Scientist: The target is the bacterial PTS sugar transporter subunit IIA: MKLSEIIKEEDIILDFKANTKSDVLKILVGNVKNHFDADSLLSLLMEREKLGSTGVGEGVALPHVRMDAIESPIVVLGRSQKPLDFDAIDKKPCRLFFLVLGPTKQEAQEEYLQTMAKISRLMRDVEVRQKLLRAKTPAEIVARIKELEN

The starting minibinder is: MKKKKKEEEEEDEKVEKKFIKLVFKRYKKLKKKYKNNPKITPEDIASIAFVKAVFKLKGGDIKFYLRLFNSFLKKIKKKLK

In silico complex, binder last:
């Protein structure tokens, strides 16, 4: 599985304005292209954040939840205009947000975990984070992801 | 140089695959433990801990992955009391 096959230009939101964790999640959810009840999805994500923040450190967060209505993982990539408090484990503010939606079917759970592992592994690299932070267009983001995962 | 970097990435992927299988084993255990509480989603508990552990990995030792995963999982389970 390749992230560049999951994350398309239309799944990327650059330089969005937000003040709270809830604002961030609402913006990311609003970019999901399916007939989802956005308020229900936002509520579910907020409840998941209460279990433990998905701000993994170094300015990266991976908010994620599972849904019945999908067959394979969906990823939305957001970059905020300014660093935001996301209650990350290293107490640093976040700028790169990967919303990951996964299917609830048991046979799909490996692909869901693999998708999140791939994102996490790529985001560990400071050069990768800097390239995504410097990118000027969603097309450039996709091109960088393709380059970095091959 | 290019070959060396690709070999390191392949080794990391092998360790991650092993880690994912162990996470699934833990996920099944959590499902059994919380089967009588429908508000608890064991998959989400495991996935939060998994994502944090994978992000903090500094080298491909599966035991280190498991230690980080179990540490984060313990913190999450305390919130469920």
């Amino acid at each position: 599985m390749k992230l560049s096959e999951i994350i398309k230009e239309e799944d990327i939101i650059l330089d969005f304005k937000a003040n709270t964790k809830s604002d961030v999640l609402k913006i990311l959810v609003g970019n999901v292209k399916n007939h989802f009840d956005a308020d229900s999805l936002l509520s579910l994500l907020m409840e998941r954040e209460k279990l433990g923040s998905t701000g993994v450190g170094e300015g990266v967060a991976l908010p994620h939840v599972r849904m019945d209505a999908i067959e394979s993982p969906i990823v939305v990539l957001g970059r905020s205009q300014k660093p935001l408090d996301f209650d990350a484990i290293d107490k640093k503010p976040c700028r790169l947000f990967f919303l990951v939606l996964g299917p609830t079917k048991q046979e799909a759970q490996e692909e869901y975990l693999q998708t999140m592992a791939k994102i996490s592994r790529l985001m560990r690299d400071v050069e990768v984070r800097q390239k995504l932070l410097r990118a000027k267009t969603p097309a450039e983001i996709v091109a960088r992801i393709k380059e970095l995962e091959n | 140089m290019k070959k060396k970097k690709k070999e390191e990435e392949e080794e990391d992927e092998k360790v991650e695959k092993k880690f994912i299988k162990l996470v699934f084993k833990r996920y099944k255990k959590l499902k059994k433990k919380y089967k009588n509480n429908p508000k608890i989603t064991p998959e989400d508990i495991a996935s939060i801990a998994f994502v944090k552990a994978v992000f903090k990995l500094k080298g491909g030792d599966i035991k280190f992955y498991l230690r980080l995963f179990n540490s984060f999982l313990k913190k999450i389970k305390k919130k469920l009391k």

All structures and binding outcomes here are computed predictions, not measurements.

The first variant combines D12→I, V51→R and K79→L. Binder V51 rests against target L62 and M116, while D12 and K79 only graze the target. What happens?

Colleague: By the model, binding is about equally likely, so the start remains the incumbent. The pose differs, with R51 forming a salt bridge to target D87 and touching I89, perhaps offsetting the lost hydrophobic contacts.

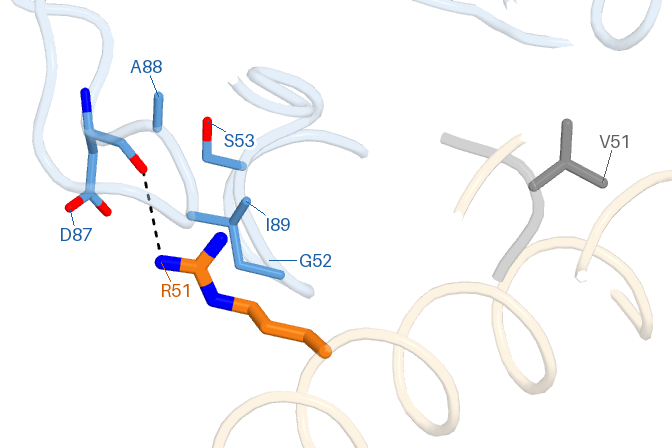
V51→R near target D87 and I89, with the old binder laid onto the new pose, the old side chain gray, the new orange and target residues blue. In every panel, a dashed line is a polar contact in that particular model; the text follows the consensus of the predictions, so the two can differ.

Scientist: What about F50→R, replacing a ring in the binder's second helix that lies against target L113 and A117?

Colleague: It is far less likely to bind, the model says. No reliable pose emerges, probably because a charged group suits that nonpolar patch poorly.

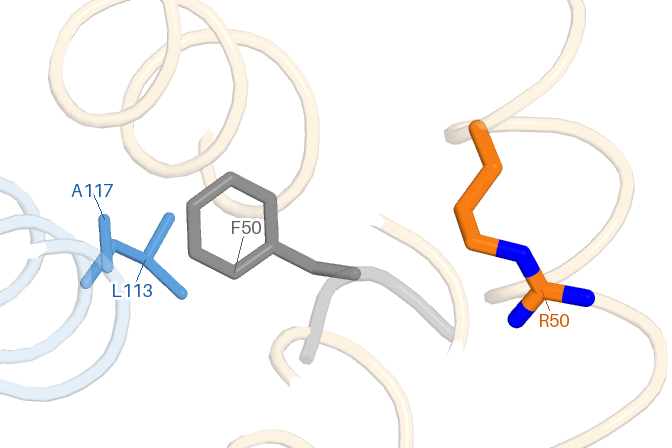
F50→R near target L113 and A117, laid onto the earlier pose.

Scientist: Binder F55 reaches target V56, G57, E58, V60, S120, M123 and R124. How does F55→L fare?

Colleague: Predicted binding becomes far less likely, with no dependable pose. Leucine may fit this site badly despite being hydrophobic.

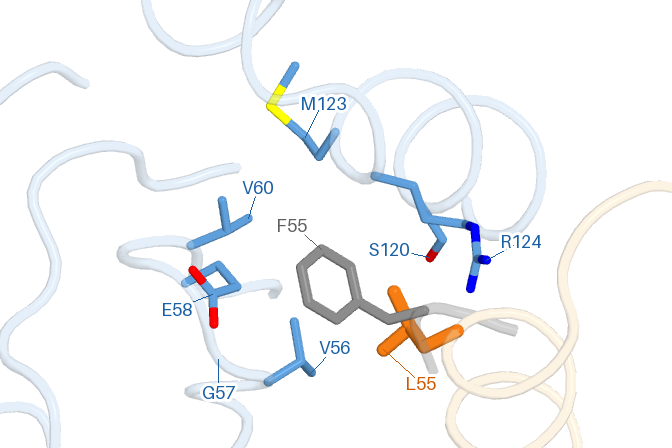
F55→L among target V56, S120, M123 and R124.

Scientist: And F55→T at that site, together with F24→L? Binder F24 touches target Q109, E110 and L113.

Colleague: The modelled chance of binding hardly moves, and the incumbent stays. L24 keeps those neighbors, T55 retains only target V56 and S120, and binder V23 picks up target L113. The contacts don't explain why this pair is tolerated when F55→L is not.

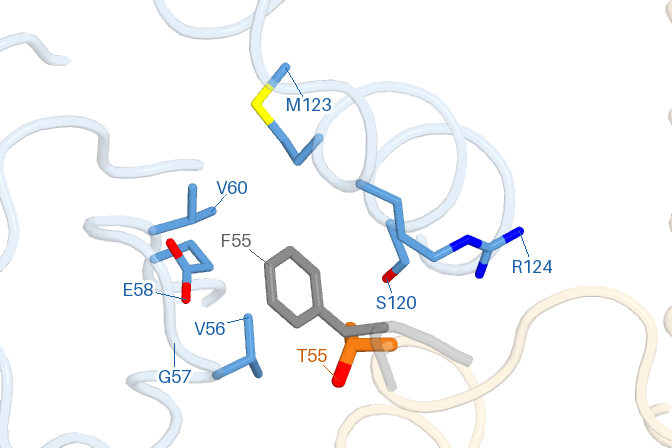
F55→T among target V56, S120 and M123.

Scientist: Y27→F removes a hydroxyl from the first helix, where the tyrosine just brushes target Q106. What follows?

Colleague: The model makes this more likely to bind, and it becomes the incumbent. F27 has no lasting target contact, but the pose shifts. The backbones of binder V51 and G60 hydrogen-bond to target S120 and R121, and binder I62 meets target A117, while binder E16 and I20 lose contacts. The benefit is probably indirect, through that repositioning.

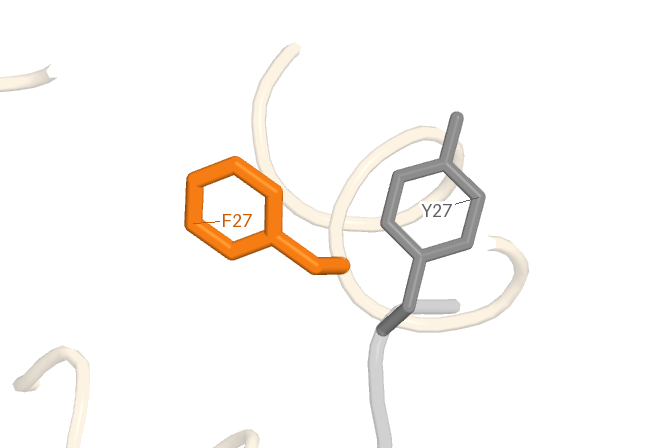
Y27→F, with the old binder laid onto the new pose and no target residue close enough to draw.

Scientist: Next come K3→F, K52→Q and L57→V. Binder K3 has no stable contact, K52 hydrogen-bonds to target S53's backbone and touches I89, and L57's backbone bonds to target R124.

Colleague: Binding is predicted to be more likely, so all three carry forward. Q52 preserves lysine's contacts without its charge, V57 only skims target R124, and F3 stays off the interface. Nothing there explains the gain or singles out one replacement.

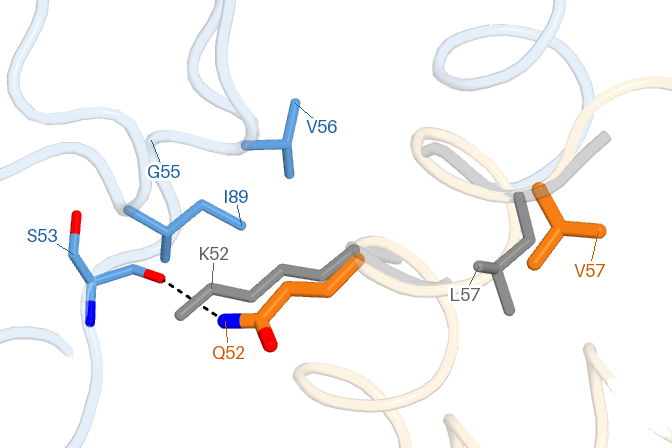
K52→Q and L57→V, with target S53, V56 and I89.

Scientist: What of K17→D, F50→Y and L66→K? Binder K17 makes no steady contact, F50 covers target L113 and A117, and L66 meets target L113 and Q114.

Colleague: That variant is far less likely to bind, by the model. Y50 keeps only target L113, K66 disengages, and binder S47 loses its hydrogen bond to target H64. Added polarity around the nonpolar patch is a plausible cause, though the replacements can't be separated.

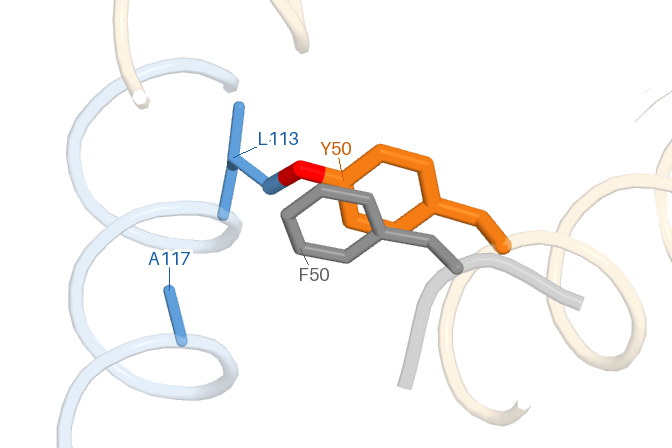
F50→Y beside target L113 and A117.

Scientist: Suppose we pair V51→A with V54→I. Binder V51 now contacts target V56, H64 and M116, and V54 sits against target A117 and S120.

Colleague: The computed likelihood of binding falls sharply. A51 has only a backbone hydrogen bond to target S120, while I54 adds target R121 to valine's neighbors. A gap at 51, crowding at 54, or both could be responsible.

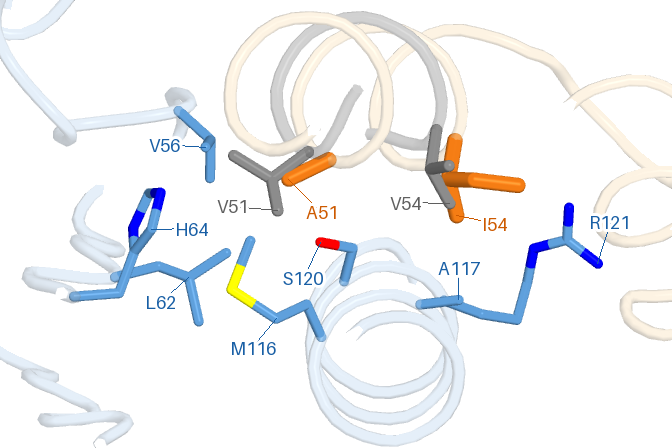
V51→A and V54→I near target H64, M116, A117 and S120.

Scientist: How about F50→M, again over target L113 and A117, with Y65→D, where the tyrosine grazes target R121?

Colleague: The model rates it much less likely to bind. M50 makes only glancing contacts, D65 still just grazes target R121, and binder D44 loses its salt bridge to target R48. Flexible methionine may support the interface less well than a flat ring, but D65 could contribute too.

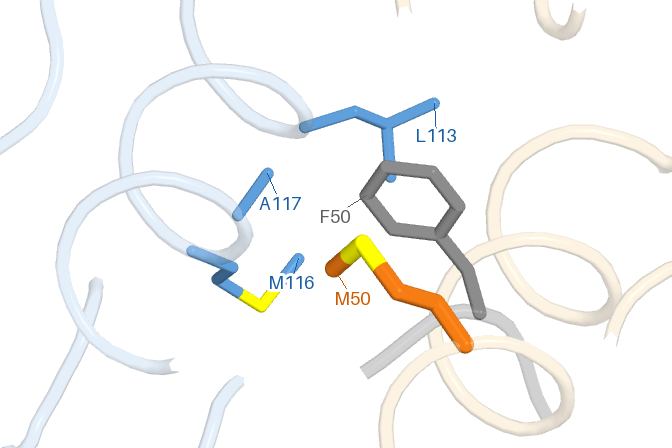
F50→M near target L113, M116 and A117.

Scientist: What does V54→I do alone, at the contact with target A117 and S120?

Colleague: It leaves the design far less likely to bind in the prediction. I54 keeps both neighbors and has a backbone hydrogen bond to target R124, so lost contacts don't explain it. The helices may sit too close for an extra carbon.

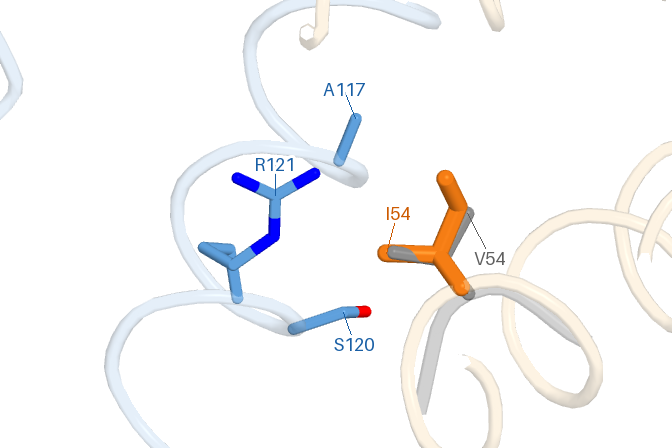
V54→I beside target A117, S120 and R121.

Scientist: In the third helix, binder I62 leans against target A117, K118 and R121. What about I62→E?

Colleague: Binding is less likely, according to the model. E62 forms a salt bridge with target K118 but leaves A117 and R121. An exposed charge pair apparently doesn't repay the lost nonpolar contact.

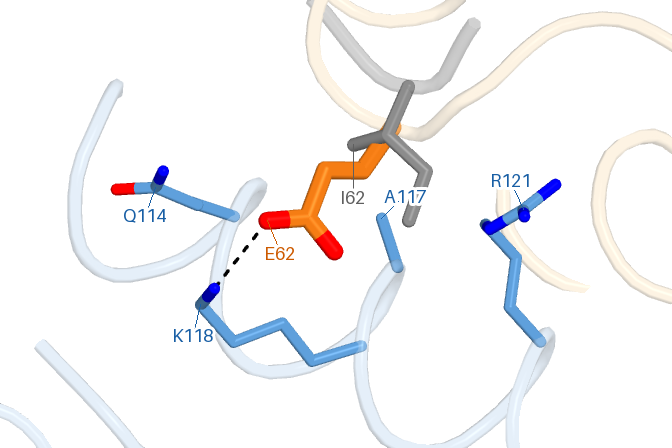
I62→E near target A117, K118 and R121.

Scientist: And T41→I, at a binder loop position with no steady target contact?

Colleague: The predicted chance of binding is essentially unchanged, so the incumbent stands. I41 merely brushes target R66, probably burying too little surface to matter.

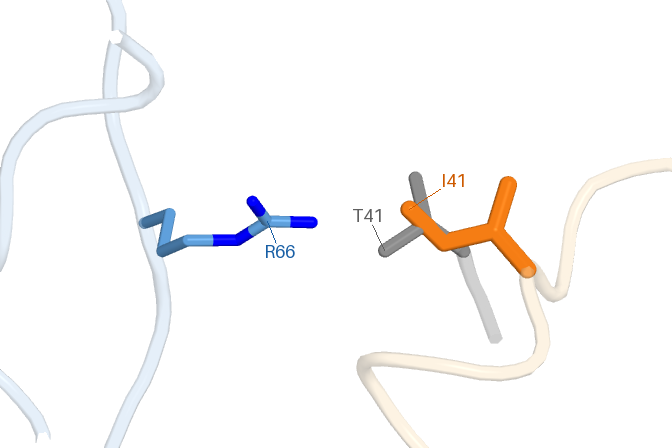
T41→I near target R66.

Scientist: Take F50→H with V54→A. Both old residues touch target A117, with F50 also on L113 and V54 on S120.

Colleague: By the model, it is far less likely to bind, and no trustworthy pose appears. A more polar ring and a shorter side chain may leave that helix poorly covered, though neither can be blamed alone.

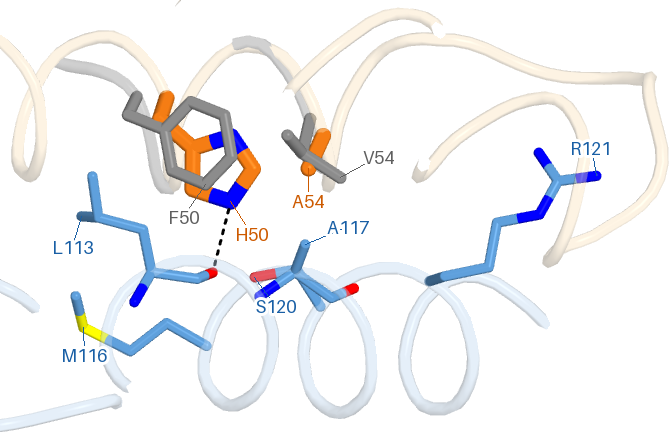
F50→H and V54→A near target L113, A117 and S120.

Scientist: What about F55→W? Binder F55 currently spans target V56 to E58, S120, M123 and R124.

Colleague: It is about as likely to bind in the model, and isn't carried forward. W55 keeps those neighbors, reaches target V60 and hydrogen-bonds to target V56's backbone. The site seems to have room for a larger ring without rewarding it.

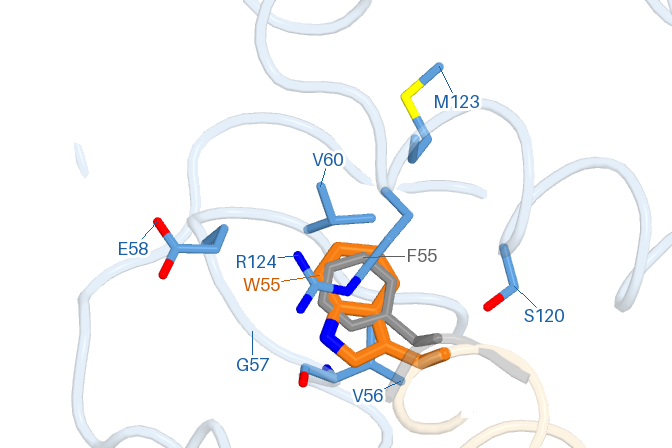
F55→W among target V56, V60, M123 and R124.

Scientist: Binder D44, early in the second helix, forms a salt bridge with target R48. How does D44→L compare?

Colleague: The prediction makes binding less likely. L44 touches target R48 and L51 but cannot pair with a charge. With target R66 also nearby, an acid probably suits this spot better.

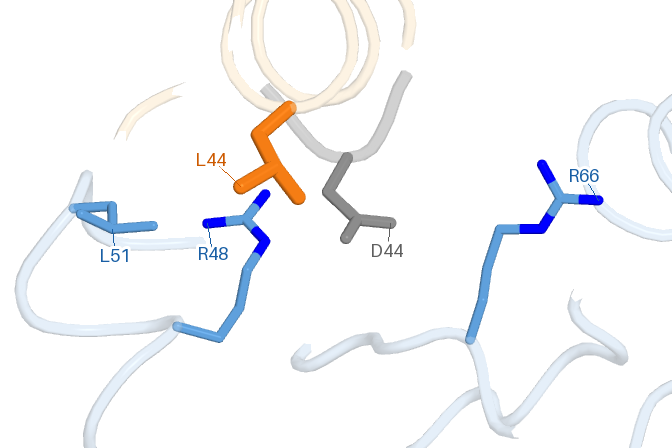
D44→L near target R48, L51 and R66.

Scientist: Now D12→M with F69→Y. Binder D12 has no lasting contact, and F69 touches target L113.

Colleague: This pair is more likely to bind, by the model, and becomes the incumbent. M12 stays off the interface, Y69 keeps target L113, and binder G59 and G60 lose backbone hydrogen bonds to target R121. The contacts account for neither the gain nor which replacement supplies it.

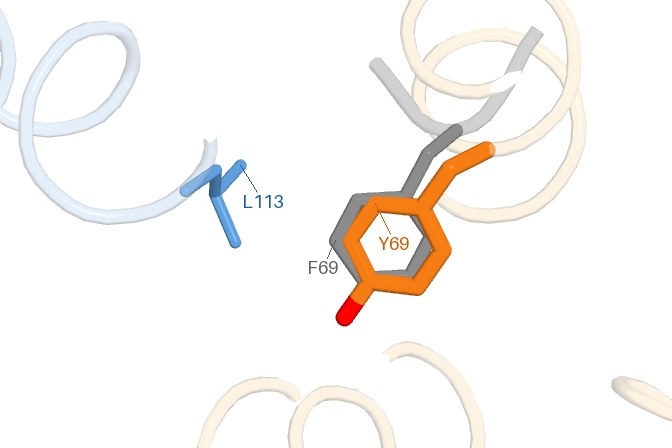
F69→Y beside target L113.

Scientist: What about F50→V, F55→S and L66→W? Binder F50 and L66 share target L113, and F55 occupies the site between target V56 and M123.

Colleague: Modelled binding becomes less likely. V50 scarcely reaches target L113, W66 disengages, and S55 touches target V56 and hydrogen-bonds to S120. The pose shifts, and binder K5 and E13 gain salt bridges to target D125 and R121, which apparently don't make up for the lost hydrophobic contact.

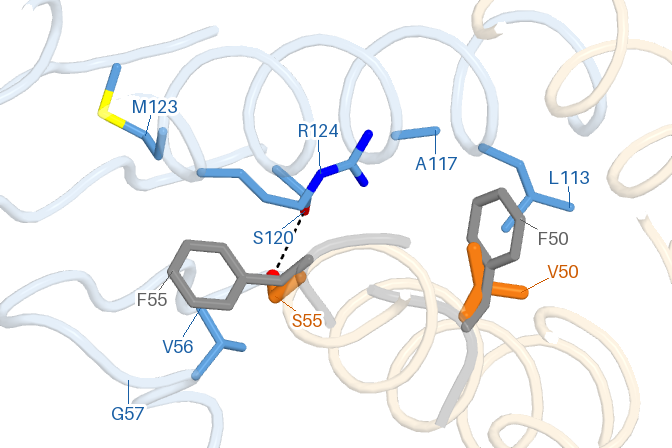
F50→V and F55→S near target V56, L113 and S120.

Scientist: And F55→Q alone, replacing the ring that reaches target V56 to E58, M123 and R124?

Colleague: The model finds it far less likely to bind. Q55 retains only target V56, and binder D44's salt bridge to target R48 disappears. Glutamine seems a poor fit, though lost contact can't be the whole reason, since the threonine variant also gave up most of these neighbors.

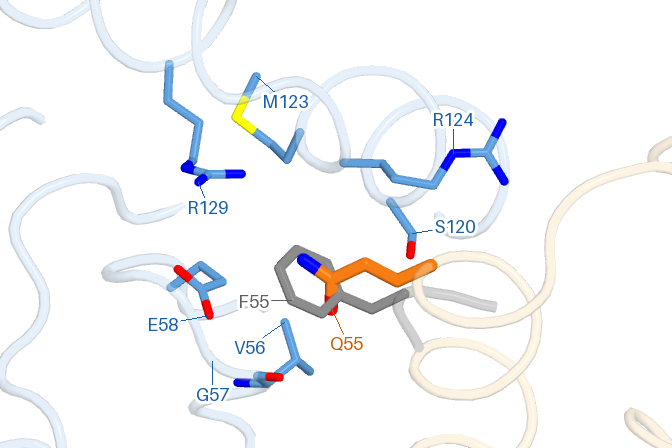
F55→Q among target V56, M123 and R124.

Scientist: Binder Y34 sits in a loop and lightly touches target L51. What does Y34→D do?

Colleague: It is predicted more likely to bind and takes over as the incumbent. D34 still only grazes target L51, but binder I40 gains target E47 and binder I62 gains target Q114. The effect may be indirect, through how the loop settles.

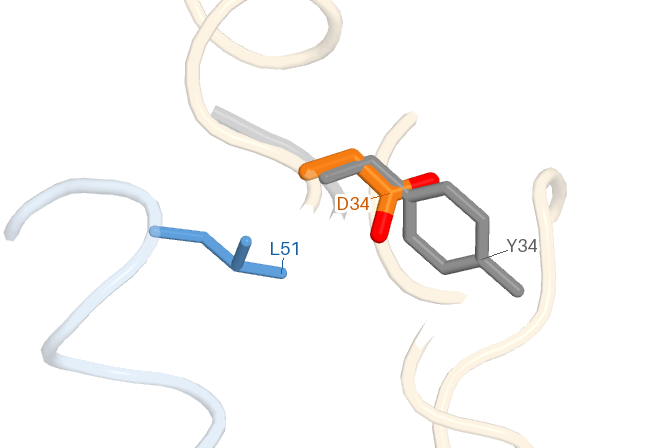
Y34→D near target L51.

Scientist: Which design comes out best overall?

Colleague: That one, carrying K3→F, D12→M, Y27→F, Y34→D, K52→Q, L57→V and F69→Y. By the model, it is far more likely to bind than the start, with a confidently predicted interface.

Its sequence is: MKFKKKEEEEEMEKVEKKFIKLVFKRFKKLKKKDKNNPKITPEDIASIAFVQAVFKVKGGDIKFYLRLYNSFLKKIKKKLK

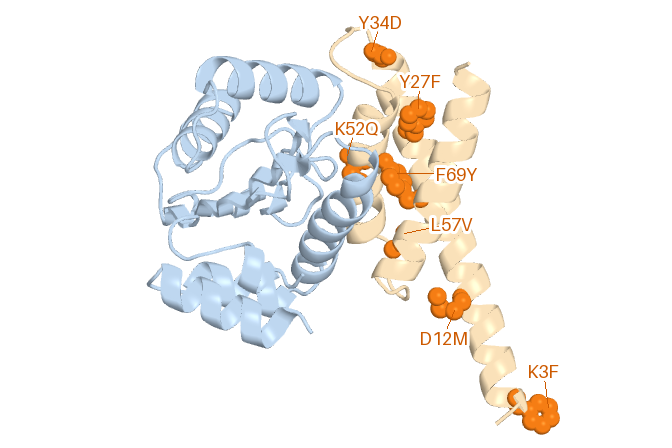
The final complex, with the target pale blue, the binder pale orange and side chains that differ from the start as orange spheres.

Scientist: So what does this target want from a binder?

Colleague: The predictions favor a closely fitted, largely nonpolar second helix. Keep phenylalanine at binder 50 over target L113 and A117, since every variant replacing it fares worse, though only arginine is tested alone. Valine suits binder 54 against target A117 and S120, and the best design retains V51 near target H64 and M116. At binder 55, phenylalanine or tryptophan fits between target V56 and M123, while threonine is tolerated alongside F24→L.

Around that core, the predictions favor an acid at binder 44 facing target R48 and R66, and a hydrophobic residue at binder 62 against target A117. The best design also keeps binder S47 hydrogen-bonded to target H64, Q52 bonded to target S53's backbone, and L66 and Y69 over target L113. Avoid arginine at 50, isoleucine at 54, leucine or glutamine at 55, leucine at 44 and glutamate at 62. The predicted gains come from replacements at the margins or away from the interface, with the core residues left intact.